The target is an acylphosphatase from an unclassified Nesterenkonia.

Target sequence: MSDSPPETSADQPSRDARLLRISGRVQGVTYRASAARQAQRIGVDGWVRNTPDGDVEALVSGEATAVEEFISWCWSGPRPARVDAVAEQIPSSQQLAELDVVRDPGENSAAPKFSVRR

Starting nanobody, numbered sequentially along the chain: QVQLVESGGGLVQAGDSLTLSCAASGRTDEILTMGWFRQHPGKEREFVASIRWRGSSTYYADSVKGRFTISRDDVKNMVYLQMNSLKPEDTAVYYCAASEAIVRGPSEKFYPYWGQGTQVTVSS

Structure prediction before any mutation:
């Protein structure tokens, strides 16, 4: 039994995961739908949701450069959005475990697995 | 759990330079962003500059670009704001702020830790 799984596997390409919070005029402006389209284009897994306090929150994982590209897009957002801040954090242990379930090594589909959540 | 103490404020004349310091203490090992904000009399607090902890990325408000420089000393857990070519419009209480997240943008929303502030007064 593993008592302490590694943060990154030595057997895998450079992978990254981030919990993102986006503030500004970011709800009600198609932000979540646009983020999902960008996740598919860029090739990251995860999800996006609105928060009760008016932010957008996203959990993303993938190749390090793809994650950075997604974060960079978060600053633009869809045209109606106005982004005031983007915060990046290391995901919690539970969130990291959630990302591992979303995409196993050797999965047959190359398509990103990214969803919009409530 | 993180405490921030600013120092170095004071009264100066227009055109002078001044360096503000911010000492961070407590549980600082998870801090990823430090920043400076300022509050003019009767106004809302506004962003001045930020720096990533352990990185080189810095960001500045347009009103201070080219005049102010943010820097850090990771060993001493210090953040500095070098302010050159000061103007009366720079008169404000200056606050040091910190976040456990990498924060970009002018909003103070994602900074949970704040100092008490230090007054900078620039006379004409």
């Amino acid at each position: 039994m593993s008592d302490s799984p590694p943060e990154t596997s030595a057997d895998q390409p450079s992978r990254d995961a981030r919990l993102l919070r986006i503030s500004g005029r970011v709800q009600g402006v198609t932000y979540r739908a646009s983020a999902a389209r960008q996740a598919q284009r860029i090739g990251v897994d995860g999800w996006v949701r609105n928060t009760p306090d008016g932010d957008v929150e996203a959990l993303v994982s993938g190749e390090a450069t793809a994650v950075e590209e997604f974060i960079s897009w978060c600053w633009s957002g869809p045209r109606p959005a106005r982004v005031d801040a983007v915060a990046e954090q290391i995901p919690s242990s539970q969130q990291l475990a959630e990302l591992d379930v979303v995409r196993d090594p050797g999965e047959n589909s190359a398509a990103p697995k990214f969803s919009v959540r409530r | 759990q993180v405490q921030l103490v600013e120092s170095g404020g004071g009264l100066v004349q227009a055109g002078d330079s001044l360096t503000l310091s911010c000492a961070a203490s407590g549980r600082t090992d998870e801090i990823l962003t430090m920043g400076w904000f300022r509050q003019h009399p009767g106004k809302e607090r506004e962003f001045v500059a930020s720096i990533r902890w352990r990185g080189s990325s810095t960001y500045y408000a347009d009103s201070v670009k080219g005049r102010f420089t943010i820097s850090r000393d990771d060993v001493k857990n210090m953040v500095y704001l070098q302010m050159n070519s000061l103007k009366p419009e720079d008169t404000a209480v200056y606050y040091c702020a910190a976040s456990e997240a990498i924060v970009r943008g002018p909003s103070e929303k994602f900074y949970p830790y704040w100092g008490q502030g230090t007054q900078v007064t620039v006379s004409s």

All structures and binding effects here were computed, not measured, and may be mistaken.

## Variant 1: A101E and F110H

Both substitutions lay in the nanobody's CDR3 loop, where A101 rested against the target's Q89 and F110 covered its R21, S23, A85 and A87. Predicted affinity fell sharply, and no reliable bound structure emerged. A more polar ring may have suited the two alanines poorly, or the new glutamate may have been repelled by the target's E88.

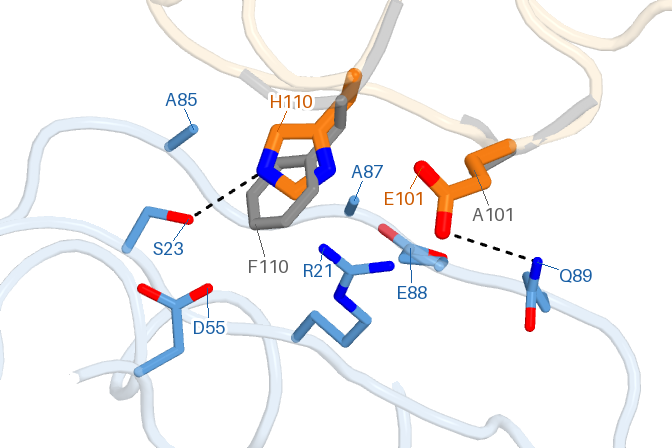
F110H and A101E near the target's R21, S23, A85, A87 and Q89, with old side chains gray, new ones orange and target residues blue. Dashes in these pictures mark polar contacts in a single prediction; the text counts only contacts that most of the models share.

## Variant 2: R104N and P106A

In the starting design, R104 lay against the target's W75, formed a backbone hydrogen bond with V86 and made a salt bridge with E88. P106 only grazed the target's D84.

Predicted affinity decreased. N104 kept the W75 and V86 contacts, and A106 gained a backbone hydrogen bond with D84, but the E88 bridge disappeared, as did one between the nanobody's K109 and the target's D53. Weaker attraction to this acidic surface may have outweighed the new bond.

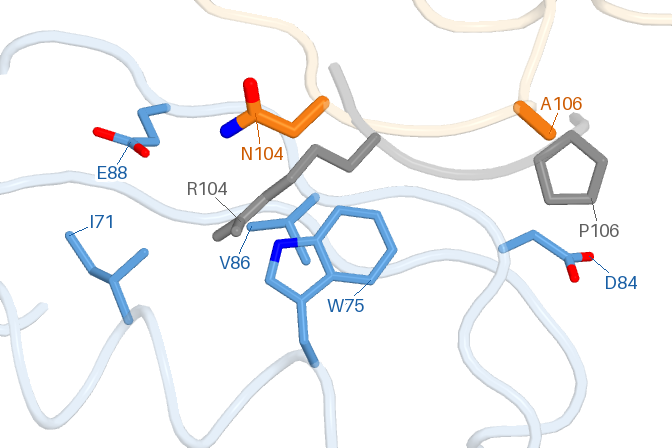
R104N and P106A with the target's W75, D84, V86 and E88.

## Variant 3: I102W and F110H

I102 leaned on the target's E88 and shared a backbone hydrogen bond with it, while F110 covered the patch around A85 and A87. The pair brought a large predicted loss, leaving the nanobody's placement uncertain. Histidine at 110 was a common suspect with variant 1, although bulky tryptophan could also have disturbed the loop.

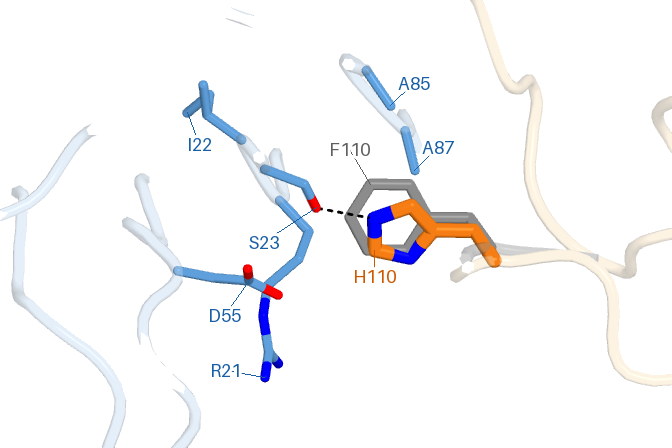
F110H beside the target's R21, S23, A85 and A87.

## Variant 4: R104P and K109R

R104 contacted the target's W75, V86 and E88, and K109 formed salt bridges with its D53 and D55. These substitutions were predicted to diminish binding greatly, and no dependable complex was found. Proline lacks an amide hydrogen and constrains the chain, so it plausibly disrupted backbone pairing with V86. The share due to K109R was unclear.

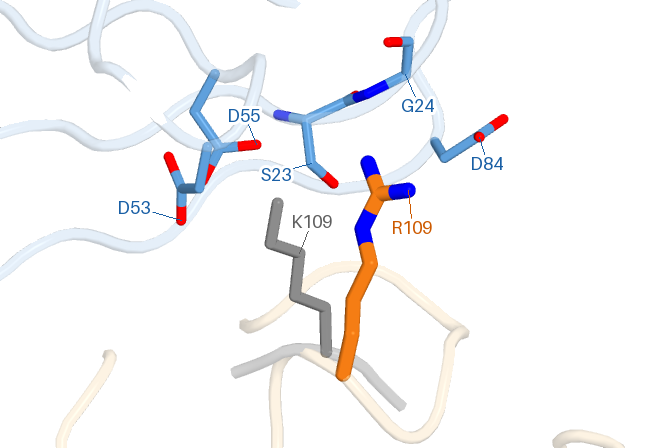
K109R near the target's D53 and D55, overlaid on the starting pose.

## Variant 5: I102N and F110D

Two hydrophobic residues became polar: I102, which sat against the target's E88, and F110, which spanned its R21, S23, A85 and A87. Predicted affinity fell steeply, with no convincing binding arrangement. Both changes removed nonpolar surface, and aspartate probably also put an unwelcome charge near the target's D55.

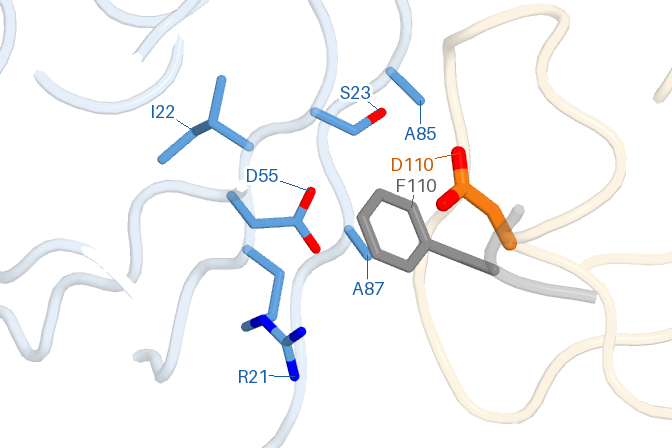
F110D near the target's R21, S23, D55, A85 and A87, overlaid on the starting pose.

## Variant 6: Y59F and P106T

Y59, in CDR2, had no consistent contact with the target, and P106 merely brushed the target's D84. Predicted affinity rose, and this variant became the running best.

F59 still had no stable partner, but T106 formed a backbone hydrogen bond with D84. Replacing proline frees an amide hydrogen, which probably extended CDR3's pairing with the target's strand. Alanine had made the same bond in variant 2, suggesting that it did not depend on threonine's hydroxyl.

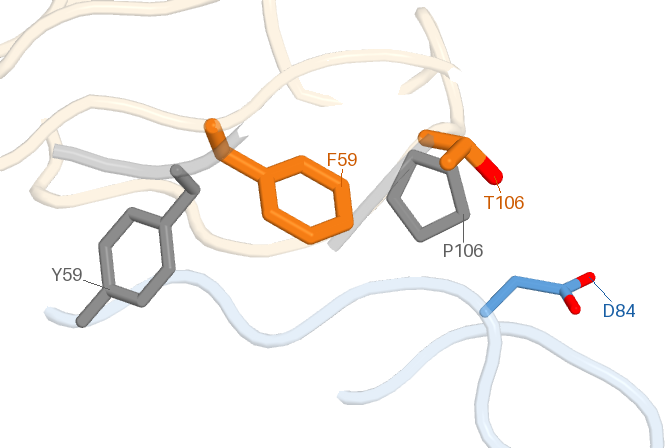
P106T and Y59F, with the target's D84.

## Variant 7: R54S and A101L

R54, in CDR2, made no lasting target contact, while A101 touched the target's Q89. The result was a predicted gain, and both substitutions joined Y59F and P106T in the running best.

L101 reached A87 as well as Q89, so its longer nonpolar side chain probably covered more of the strand. S54 stayed uninvolved, though an indirect effect was possible. In this design's model, F59 also rested on the target's W75, and R104 lacked its bridge to E88.

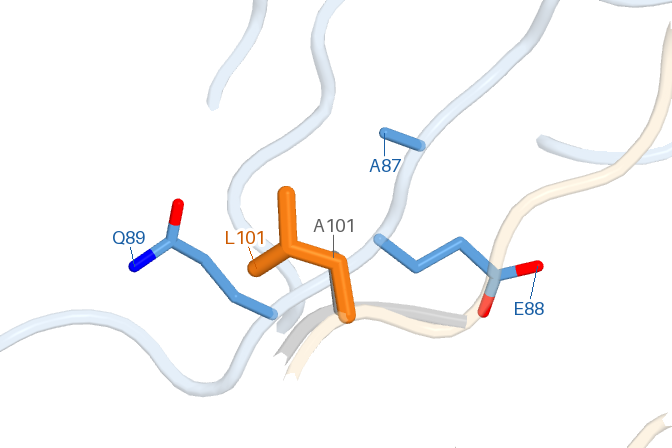
A101L with the target's A87, E88 and Q89.

## Variant 8: R52Y and V103T

R52 in CDR2 only skimmed the target's E88, and V103 made glancing contact with its V86 and A87. Predicted affinity dropped far below that of the running best, and the complex could not be modelled reliably. Such light contacts did not explain the result. Losing a positive charge near E88, or making 103 polar, may have mattered.

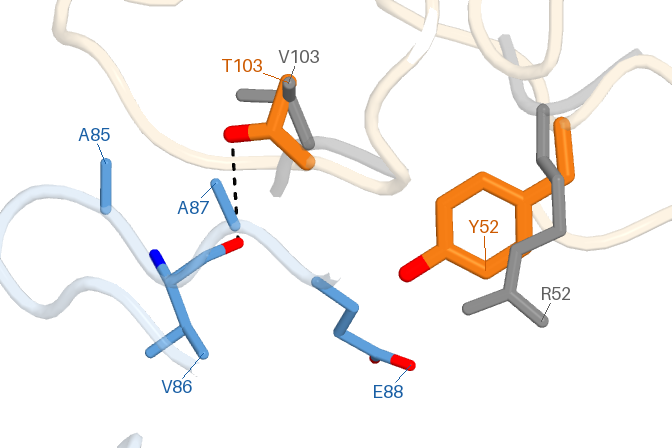
V103T and R52Y near the target's V86, A87 and E88.

## Variant 9: I102L and R104E

I102 and R104 held backbone hydrogen bonds with the target's E88 and V86, respectively, and their side chains lay against E88 and W75. A large predicted loss followed.

Both hydrogen bonds survived, E104 still met W75, and K109 gained a hydrogen bond to the target's D53 backbone. However, L102 no longer nestled against E88, and F59 left W75. Reversing the charge near E88 was probably unfavorable, and leucine's different branching may have fitted less well.

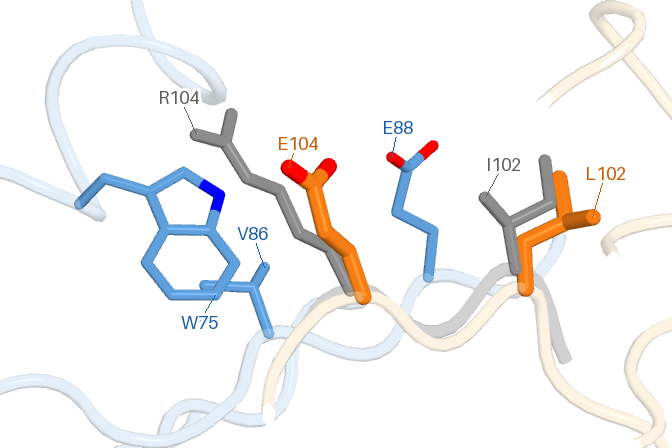
R104E and I102L with the target's W75, V86 and E88.

## Variant 10: R104F and S107N

R104 engaged the target's W75 and V86, whereas S107 lightly touched its S23, D84 and A85. Predicted affinity decreased markedly.

The new contacts looked attractive. F104 kept the V86 bond and pressed against W75 and E88, while N107 hydrogen-bonded to S23 and D84. Yet F59 lost W75. Giving up arginine's charge and that aromatic contact may have cost more than the additions returned.

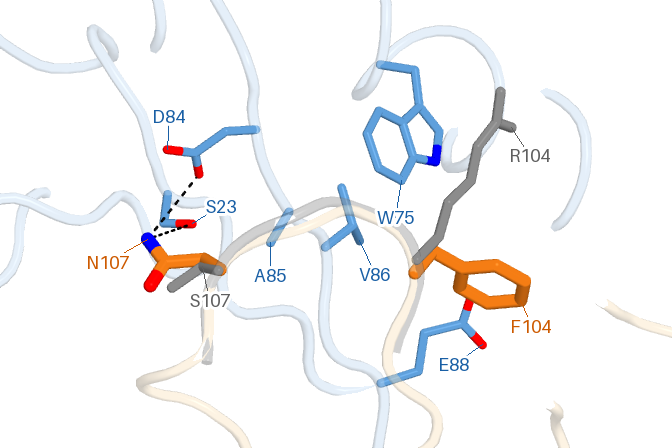
R104F and S107N with the target's S23, W75, D84, V86 and E88.

## Variant 11: I102L and G105S

I102 met the target's E88 through both backbone and side chain, and G105 sat just within reach of its W75, D84 and A85. The changes were predicted to weaken binding severely, and no trustworthy structure resulted. Glycine may have provided clearance or a backbone shape that serine could not, but I102L had also featured in variant 9's predicted loss.

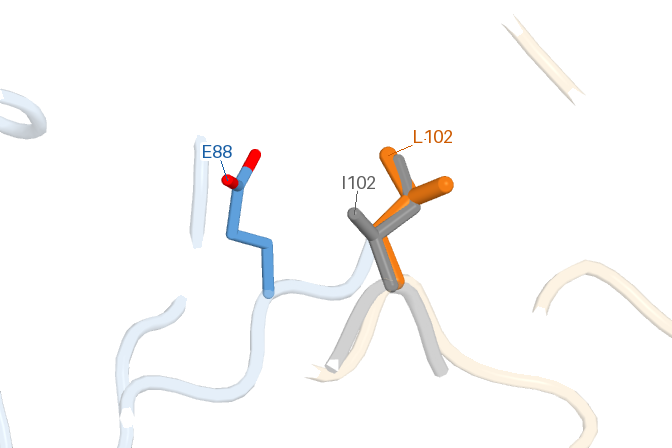
I102L beside the target's E88, overlaid on the running best's pose.

## Variant 12: F59L and K109R

F59 rested on the target's W75, and K109 bridged its D53 and D55. Predicted affinity fell substantially.

L59 lost steady contact with the target. R109 kept the D55 bridge but met D53 through a hydrogen bond to its backbone. R104 regained its bridge to the target's E88 and F110 reached D55, while T106 lost its backbone bond with D84. The lost ring contact and shorter strand pairing probably outweighed these additions.

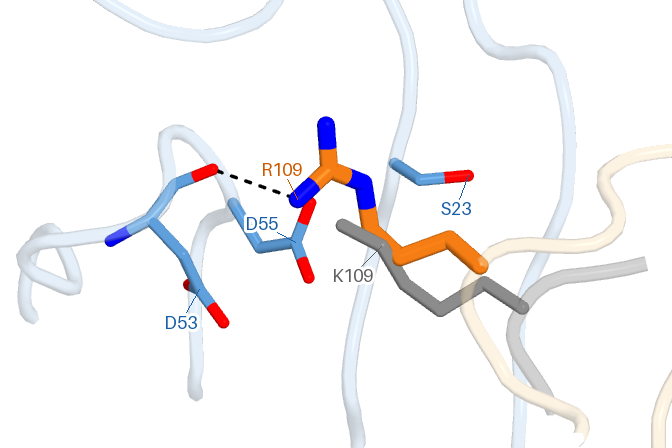
K109R with the target's S23, D53 and D55.

## Variant 13: V103I and S107T

Each substitution added one carbon at a light contact: V103 beside the target's V86 and A87, and S107 beside its S23, D84 and A85. The pair was predicted to boost binding, and both were carried into the running best.

I103 still only grazed its neighbors, but T107 settled against A85, perhaps because its extra methyl group suited that small nonpolar residue. The predicted gain came even though K109 lost its bridge to the target's D53.

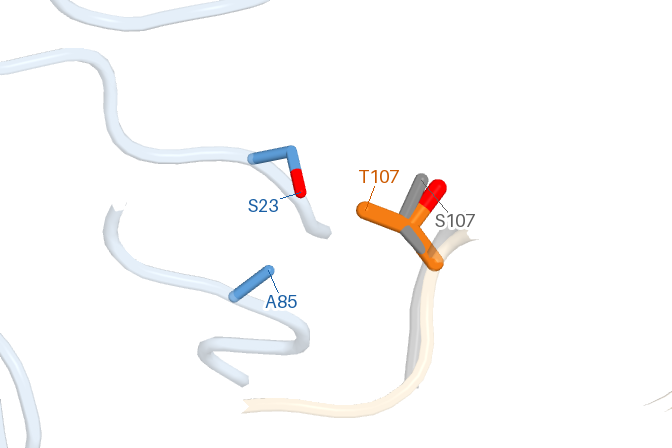
S107T with the target's S23 and A85.

## Variant 14: I102K and R104F

I102 still paired with the target's E88, and R104 with its V86 while lying against W75. Predicted affinity decreased sharply.

K102 and F104 preserved these contacts, and K109 added contacts with the target's D55 and the backbone of D53. However, lysine at 102 formed no salt bridge with E88, and F59 again lost W75. As in variants 9 and 10, that separation accompanied replacement of R104, hinting that arginine helped organize this corner of the interface.

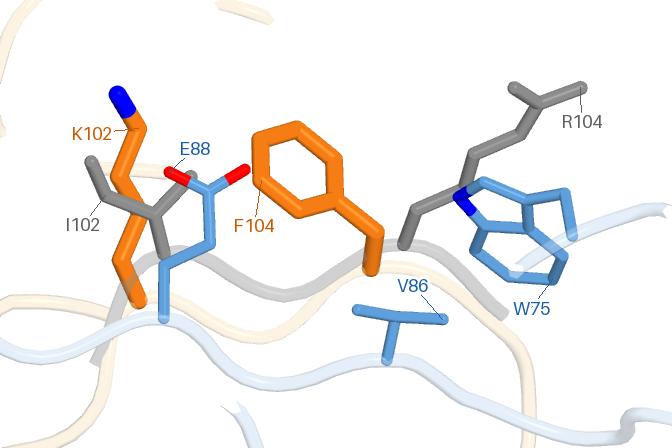
R104F and I102K with the target's W75, V86 and E88.

## Variant 15: L101I and G105I

L101 covered the target's A87 and Q89, and G105 had been in faint contact with its W75, D84 and A85. The outcome was a large predicted loss, with no credible placement on the target. As with serine in variant 11, a side chain at 105 may have crowded or distorted the loop, though L101I could have contributed.

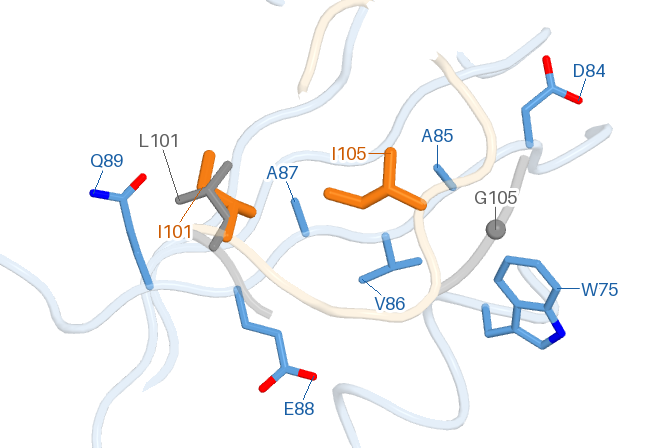
L101I and G105I near the target's W75 and D84 to Q89, overlaid on the running best's pose.

## What this target wants

Variant 13 was the best design overall, carrying R54S, Y59F, A101L, V103I, P106T and S107T. Its interface was modelled with confidence, and its predicted affinity was far above the starting nanobody's.

Final sequence: QVQLVESGGGLVQAGDSLTLSCAASGRTDEILTMGWFRQHPGKEREFVASIRWSGSSTFYADSVKGRFTISRDDVKNMVYLQMNSLKPEDTAVYYCAASELIIRGTTEKFYPYWGQGTQVTVSS

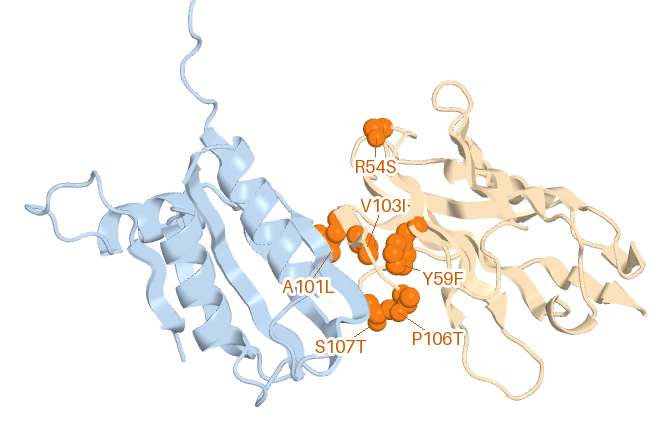
The final complex, with the target pale blue, the nanobody pale orange and side chains that differ from the start as orange spheres.

The predictions favor a CDR3 running along the target's strand, with the backbones of I102, R104 and T106 bonded to E88, V86 and D84. Around this pairing, they favor leucine at 101 over the target's A87 and Q89, isoleucine at 102 against E88, and threonine at 107 against A85. Phenylalanine suits both 110, over the target's R21, S23, A85 and A87, and 59, beside W75.

Positive charge also appears useful. In the final model, the nanobody's R52 bridged the target's E88, K109 bridged D55, and R104 lay against W75.

Substitutions always came in pairs, so individual credit remains an inference. Still, the predictions argue against proline at 104 or 106, any side chain at G105, polar residues at 103 or 110, and replacing I102 or R104. They favor modest nonpolar additions that leave the backbone pairing intact.